# A nanobody against an iron-molybdenum cofactor biosynthesis domain

The target is a dinitrogenase iron-molybdenum cofactor biosynthesis domain-containing protein from Methanobacteriales, or possibly one domain of it. The site comprises a helix near its C-terminus and a neighboring strand, where hydrophobic and charged side chains lie close together.

Target sequence: MKIAVATSDQVNTDHFGRAKGFAIYQWDGDELEFVEYLPTNINPEEKHQWQKGLSILGDCEVIIAAQVGMKAKYGIKKANLKLVEEEGTVEEVLERFIKHEKFMSNL

The binder is a 116-residue nanobody, which starts as: QVQLQESGGGLVQAGGSLRLSCAASGNPVSNMHMGWYRQAPGKEREFVAGIYASLPTYADSVKGRFTISRDNAKNTVYLQMNSLKPEDTAVYYCAALENDGDEVYWGQGTQVTVSS

In silico complex, binder last:
């Protein structure tokens, strides 16, 4: 499964619509592997920049972002993507996601 | 220490609805992975639904019929069960895993019986 984390500095999670890009990870059920960083090329002076971010996440299944605006939440839901709204470092939010996957599967 | 208390189980006819509650103490439910499991007689315990942060997740067998939700003010997690089937008959358990912990806490279970 591919996981996209909204981040501008590749250290901290960021707002979905304002992040400079997404850190893409692959989770195979056992190990988490960094794939690539995808820049969004957003222009902060233009409206509706969250659509540019969403358009580049075609094969991702999960989005993790610190905050997500109401319109973007609706767009993510319509795209059949799972959303985790969570602040923290990229490492911390990924660790909690993996912990939940194990919690759901190993009880 | 986290403690969990389930309630809301009972006997219901097929096609009916029930709402289970899990009251938590010792840690806010917003700081935990919360879930519902069930165990039918002679079967292994199975995952039903889970929630952490903003993400609910469901077993395929209950998707579209069951809804997990959270009330942080009451420190309580709910399982709304609609369109109940005899196959849903089981003891339902609340489970919690603290964000910073490695131990799963369990409630005592609440019996749900769905008659045809």
């Amino acid at each position: 499964m591919k996981i996209a984390v909204a981040t501008s500095d590749q250290v901290n999670t960021d707002h979905f619509g304002r992040a400079k890009g997404f850190a893409i990870y692959q989770w195979d059920g056992d190990e988490l592997e960094f794939v690539e960083y995808l820049p969004t090329n957003i222009n902060p002076e233009e409206k509706h920049q969250w659509q540019k971010g969403l358009s580049i996440l075609g094969d991702c299944e999960v989005i993790i972002a610190a905050q997500v605006g109401m319109k973007a939440k609706y767009g993510i839901k319509k795209a059949n993507l799972k959303l985790v709204e969570e602040e923290g470092t990229v490492e911390e939010v990924l660790e909690r996601f993996i912990k939940h996957e194990k919690f759901m599967s190993n009880l | 220490q986290v403690q969990l208390q389930e309630s809301g189980g009972g006997l219901v006819q097929a096609g009916g609805s029930l709402r289970l509650s899990c009251a938590a103490s010792g840690n806010p439910v917003s700081n935990m992975h919360m879930g519902w499991y069930r165990q039918a007689p002679g079967k292994e315990r199975e995952f039903v639904a889970g929630i952490y942060a903003s993400l609910p997740t469901y077993a395929d067998s209950v998707k579209g019929r069951f809804t997990i939700s959270r009330d942080n003010a009451k420190n309580t997690v709910y399982l709304q069960m609609n369109s109940l089937k005899p196959e849903d008959t089981a003891v339902y358990y609340c489970a919690a895993l603290e964000n910073d912990g490695d131990e799963v806490y369990w409630g005592q279970g609440t019996q749900v019986t769905v008659s045809s």

Numbering runs sequentially along each chain, without an antibody scheme. All structures and effects on binding come from computational prediction, not measurement.

## CDR2 and the base of CDR3

With S54M in place, predicted binding is weaker than for the starting design. The binder's Ser54, in CDR2, hydrogen-bonds to the backbone of target Leu83 and Glu85. Methionine is longer and has no hydroxyl, so it probably cannot sit against the strand in the same way, although the variant yields no reliable pose to inspect. Serine stays.

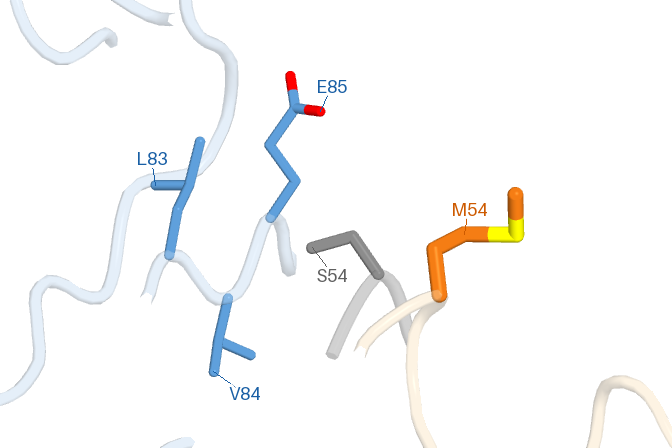
S54M beside target Leu83, Val84 and Glu85, with the old side chain in gray, the new one in orange and target residues in blue. Here and below, any dashes link polar atoms that lie close in one sampled model; the text goes by what most predictions agree on, which may be fewer bonds.

The predicted outcome for A96W, again compared with the starting design, is a large loss. The binder's Ala96, at the base of CDR3, only grazes target Phe103. The tryptophan variant cannot be placed with confidence, perhaps because there is no room for its rings, and is dropped.

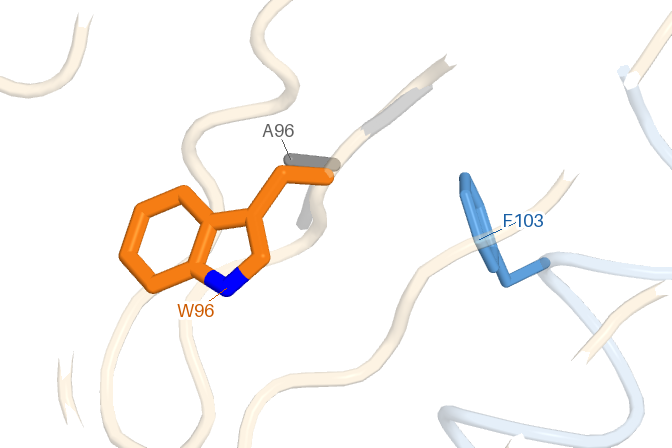
A96W next to target Phe103.

Once V104T is introduced, the modelled interaction strengthens. In CDR3, Val104 rests against target Phe103 and Leu107, whereas the similarly sized but more polar threonine only brushes Phe103. The binder's framework residues Tyr37 and Trp106 exchange their packing on target Leu107 for Asn106, and Tyr37 gains a hydrogen bond to the Asn106 backbone. The benefit may come from this rearrangement, and V104T is carried forward.

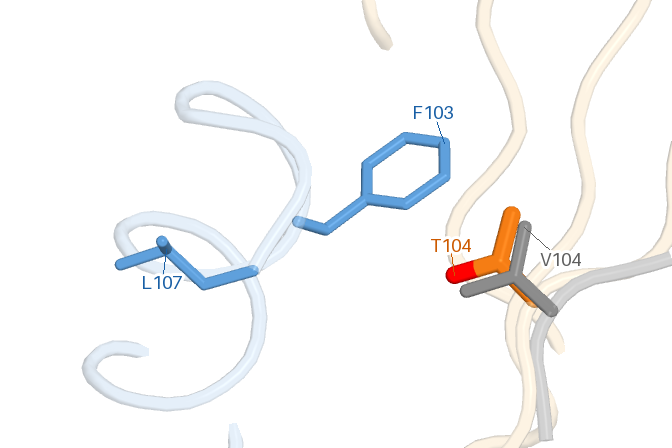
V104T with target Phe103 and Leu107.

With A95F, affinity will probably fall far below that of the best design so far. Both side chains at this CDR3 position pack against target Phe103, but the larger one seems to crowd its neighbors. Binder His33 loses its contact with Phe103, and binder Tyr37 its hydrogen bonds to the backbone of target Phe103 and Asn106. New contacts, including a hydrogen bond from binder Tyr52 to target Glu86, apparently do not compensate. Alanine stays.

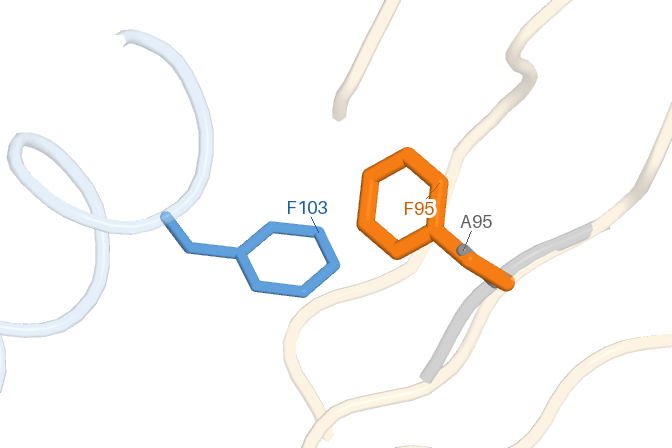
A95F next to target Phe103.

## Residues along the target helix

With Y52E in place, predicted binding is far weaker than for the best design so far. The CDR2 residue Tyr52 spans strand and helix, lying against target Val84, Arg96, Phe97 and His100. Glutamate replaces that broad aromatic face with a charge that is probably costly to bury. No dependable pose emerges, and the mutation is dropped.

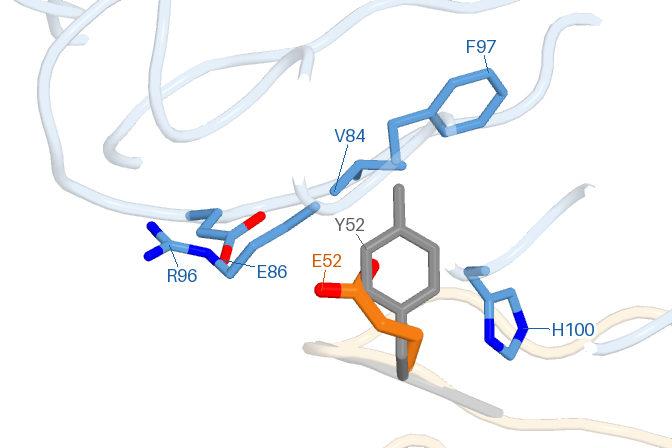
Y52E among target Val84, Glu86, Arg96, Phe97 and His100.

The computed outcome for G50D, I51Q, A96V and D100K together is a large loss. The original contacts are all light: Gly50 and Ile51 of CDR2 with target His100, and Ala96 and Asp100 of CDR3 with target Phe103 and Lys99, respectively. The new lysine might repel Lys99, but the variant's position is uncertain and no single mutation can be blamed. None is kept.

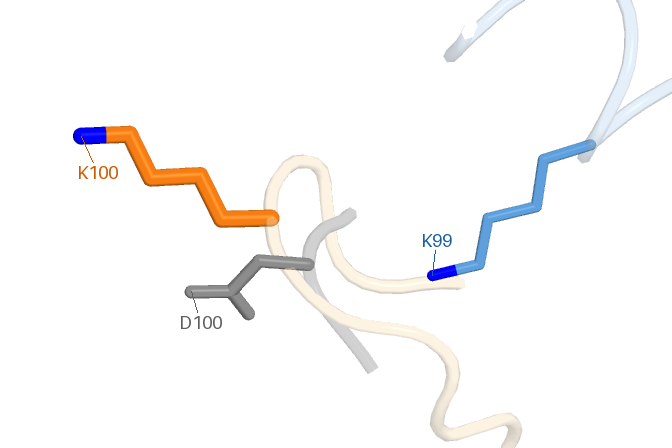
D100K next to target Lys99.

Once G35Y, Y52P, S54A and L97M are introduced, the modelled interaction weakens sharply. The binder gives up the ring of Tyr52 and the hydroxyl of Ser54, gains bulk at Gly35 near target Phe103, and changes Leu97, which packs against target Lys99 and Phe103. Any of these could explain why no clear binding mode remains, and the set is discarded.

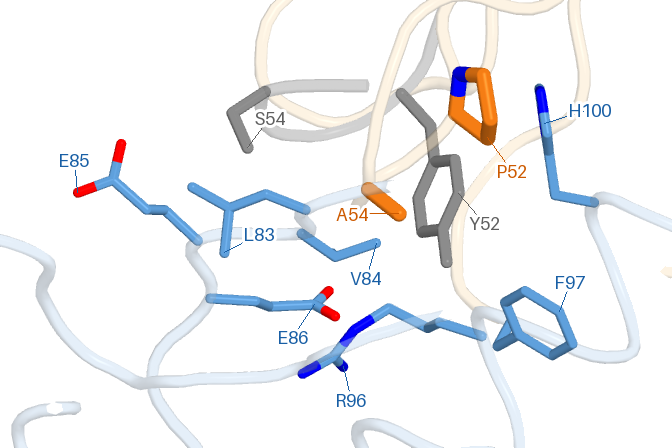
Y52P and S54A, laid onto the earlier design's pose, near target Leu83, Val84, Glu85, Arg96 and His100.

In the case of H33E, affinity is expected to decrease greatly. The CDR1 residue His33 lies along the helix, touching target Arg96, Lys99, His100 and Phe103 and hydrogen-bonding to His100. Glutamate might seem suited to the basic residues there, yet the variant has no trustworthy pose, which suggests that the ring's fit matters more than an opposite charge. Histidine stays.

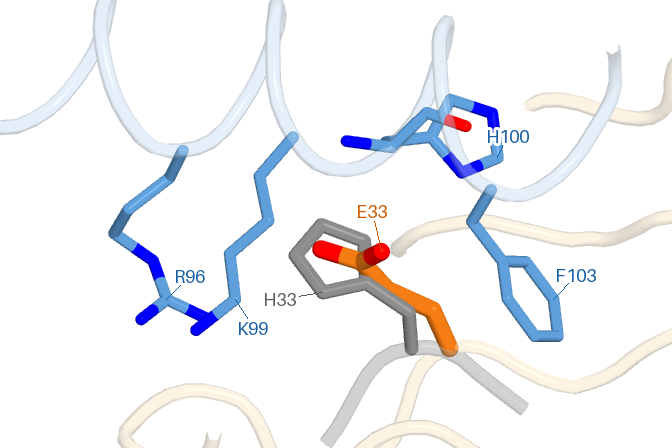
H33E facing target Arg96, Lys99, His100 and Phe103.

With M34D in place, predicted binding is weaker than for the best design so far. Met34 of CDR1 grazes target Phe103; aspartate grazes both it and His100, while binder Tyr37 loses its hydrogen bond to the backbone of target Asn106. This position usually points into a nanobody's core, where a charge could disturb the support for the loop. Methionine is retained.

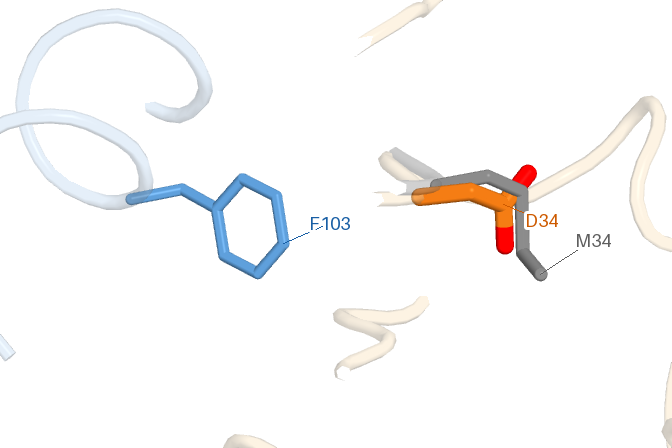
M34D near target Phe103.

## CDR3 and the surroundings of target Arg96

The predicted outcome for G50P, A53G, N99D and T104S, against the best design so far, is a large loss. Of the binder residues replaced, only Asn99 makes substantial contact, packing against target Arg96 and hydrogen-bonding through its backbone to target Lys99. The proline and glycine could also reshape CDR2. Without a credible pose the cause remains open, and the set is dropped.

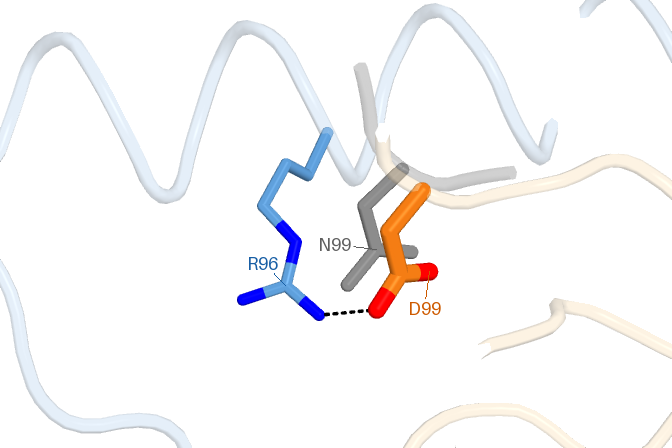
N99D beside target Arg96.

Once N99F is introduced, the modelled interaction strengthens. Phenylalanine keeps both the packing against target Arg96 and the backbone hydrogen bond to target Lys99, while binder Tyr52 loses contact with target Phe97. The contacts alone do not explain the gain, though an aromatic face may suit arginine's flat, positive group better than a small amide does. N99F is carried forward with V104T.

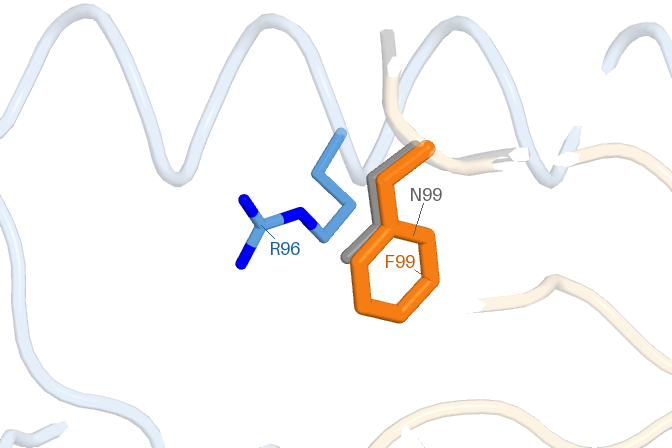
N99F beside target Arg96.

With N31R, affinity will probably stay about where it is. Neither asparagine nor arginine at this CDR1 position makes lasting contact with the target, which is consistent with the lack of effect. The best design so far is unchanged.

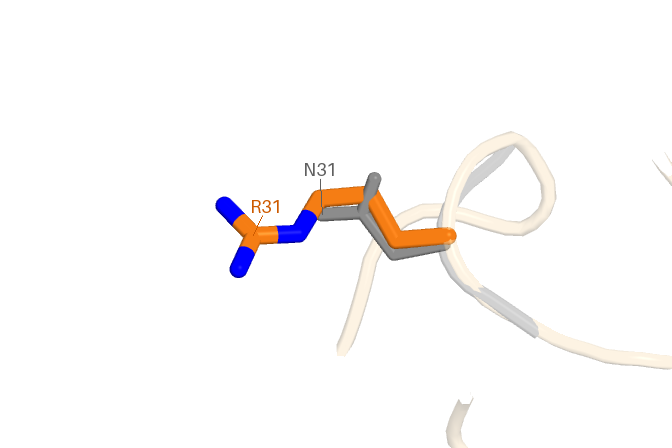
N31R, with no target residue close enough to be drawn.

With N31R, Y52W, E98P and F99Y in place, predicted binding is stronger than for the best design so far. Binder Trp52 keeps tyrosine's packing against target Val84, Arg96 and His100, recovers Phe97 and hydrogen-bonds to Glu86. Binder Tyr99 keeps phenylalanine's contacts and also packs against and hydrogen-bonds to Glu86. Binder Pro98, like the glutamate before it, only skims target Lys99, and binder Arg31 now lies near the like charge of target Arg96.

Aromatic side chains that can donate hydrogen bonds to the target's carboxylate are a plausible source of the gain, but this step cannot assign credit. All four mutations are carried forward.

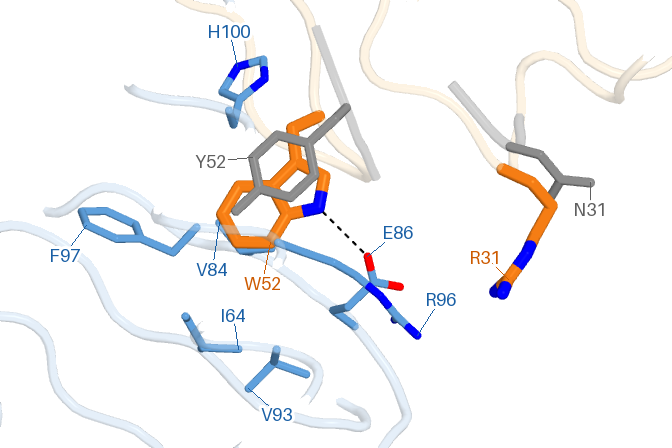
Y52W and N31R with nearby target residues, including Val84, Glu86, Arg96, Phe97 and His100.

## The loops across strand and helix

The computed outcome for H33Y, S54H, T57A and D100Q is a large loss. Bulkier side chains replace the binder's His33 and Ser54, which hydrogen-bond to helix and strand, respectively. Alanine trims Thr57, which rests on target Met104, and glutamine removes a negative charge near target Lys99. The effects cannot be separated, no convincing complex is found, and the set is discarded.

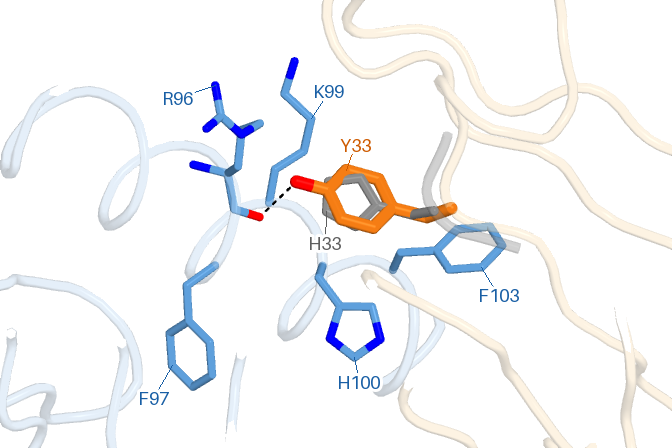
H33Y facing target Arg96, Phe97, Lys99, His100 and Phe103.

Once I51L is introduced, the modelled interaction persists essentially unaltered. Both side chains at this CDR2 position make only glancing contact with target His100, so exchanging one hydrophobic isomer for another probably changes little at the interface. Isoleucine stays.

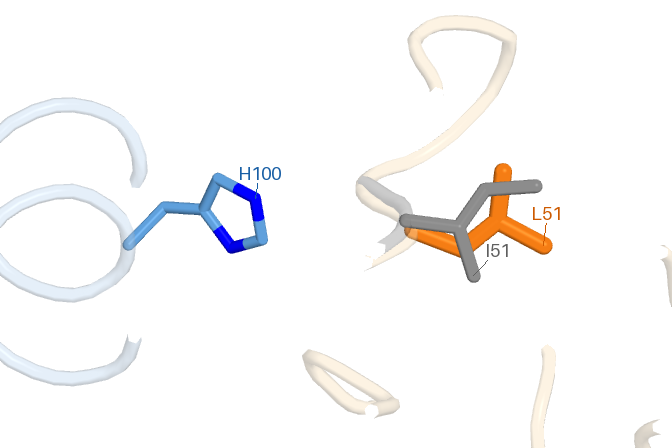
I51L near target His100.

In the case of Y99W, affinity is expected to decrease. Tryptophan still packs against target Glu86 and Arg96 and keeps the backbone bond to target Lys99, but tyrosine's hydrogen bond to Glu86 is gone. So are those from binder Trp52 to Glu86 and from binder Ser54 to the backbone of target Glu85. The larger ring may nudge CDR2 out of position, and tyrosine is retained.

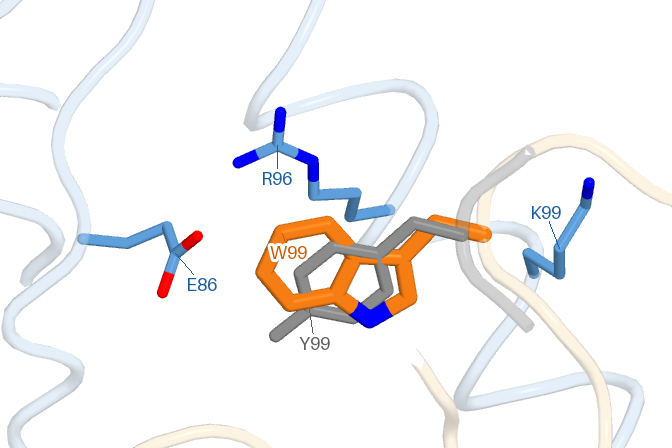
Y99W with target Glu86, Arg96 and Lys99.

With S54L, L55A, P98I and D102Y in place, predicted binding is far weaker than for the best design so far. CDR2 loses the hydroxyl of Ser54 and most of Leu55, which packs against target Lys82 and Val84, while the replaced CDR3 residues only brush target Lys99. A poorer fit to the strand is plausible, but the pose is unresolved and any of the mutations could contribute. None is kept.

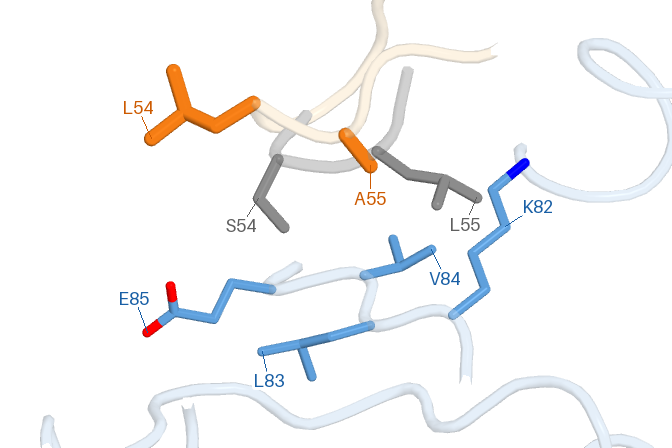
S54L and L55A along target Lys82, Leu83, Val84 and Glu85.

The predicted outcome for G35P is a large loss. Gly35, at the end of CDR1, makes only slight contact with target Phe103. Proline adds bulk and restricts the backbone, so it may take up space that Phe103 needs or distort the binder's sheet. The variant cannot be reliably positioned, and glycine stays.

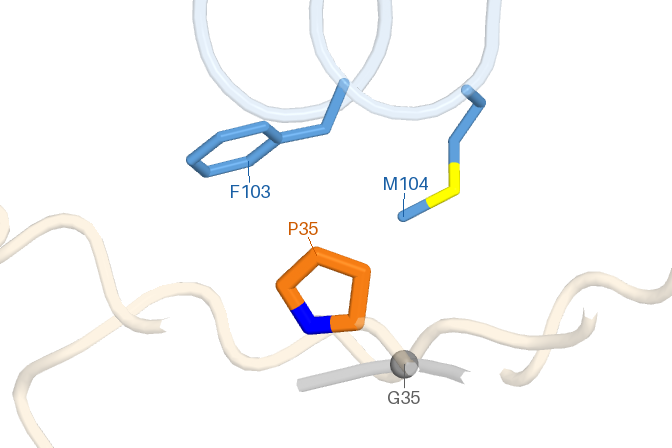
G35P near target Phe103 and Met104.

Once Y99N is introduced, the modelled interaction weakens greatly. Restoring the original asparagine preserves the contacts with target Arg96 and Lys99 but removes this position's packing and hydrogen bond with target Glu86. Binder Trp52 now packs against Glu86 but no longer hydrogen-bonds to it, suggesting that the two aromatic residues work together. Tyrosine is retained.

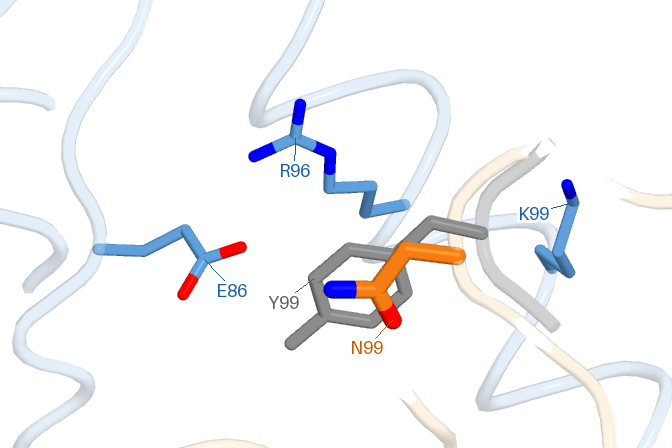
Y99N with target Glu86, Arg96 and Lys99.

## The interface as a whole

The best design overall carries N31R, Y52W, E98P, N99Y and V104T relative to the start. It is predicted to bind far better than the starting design, and its interface is modelled with confidence.

Final sequence: QVQLQESGGGLVQAGGSLRLSCAASGNPVSRMHMGWYRQAPGKEREFVAGIWASLPTYADSVKGRFTISRDNAKNTVYLQMNSLKPEDTAVYYCAALPYDGDETYWGQGTQVTVSS

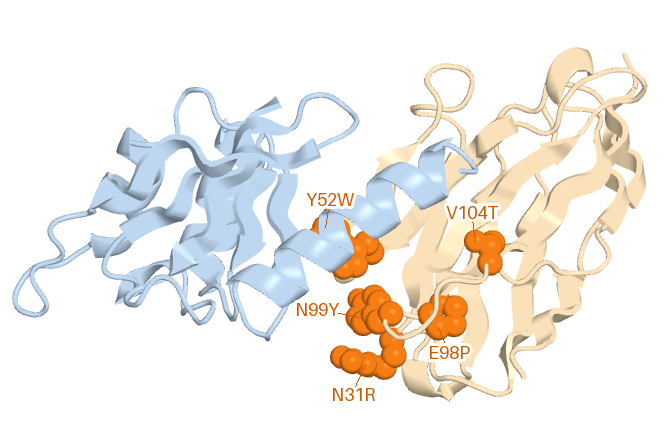
The final complex, with the target in pale blue, the binder in pale orange and the side chains that differ from the start as orange spheres.

The predictions favor a binder that holds strand and helix together. Around target Glu86 and Arg96, they favor aromatic side chains that can also donate a hydrogen bond: tryptophan at binder position 52, though it is tested only in combination, and tyrosine at 99, where tryptophan does worse and asparagine far worse. Along the strand, the favored arrangement has the small hydroxyl side chain of binder Ser54 bonded to the target backbone, with hydrophobic Leu55 beside it.

On the helix, the predictions favor keeping binder His33 and leaving room for target Phe103 with small residues at binder positions 35, 95 and 96. Threonine is preferred to valine at binder position 104. The binder's Tyr37 bonds to the backbone at the helix end, its Phe47 and Thr57 cover target Met104, and its Leu97 packs against target Lys99 and Phe103, although none of these is varied alone. The changes to avoid, by prediction, are acidic residues at binder positions 33, 34 and 52, large rings at 95 and 96, a long hydrophobic side chain at 54, and proline at 35.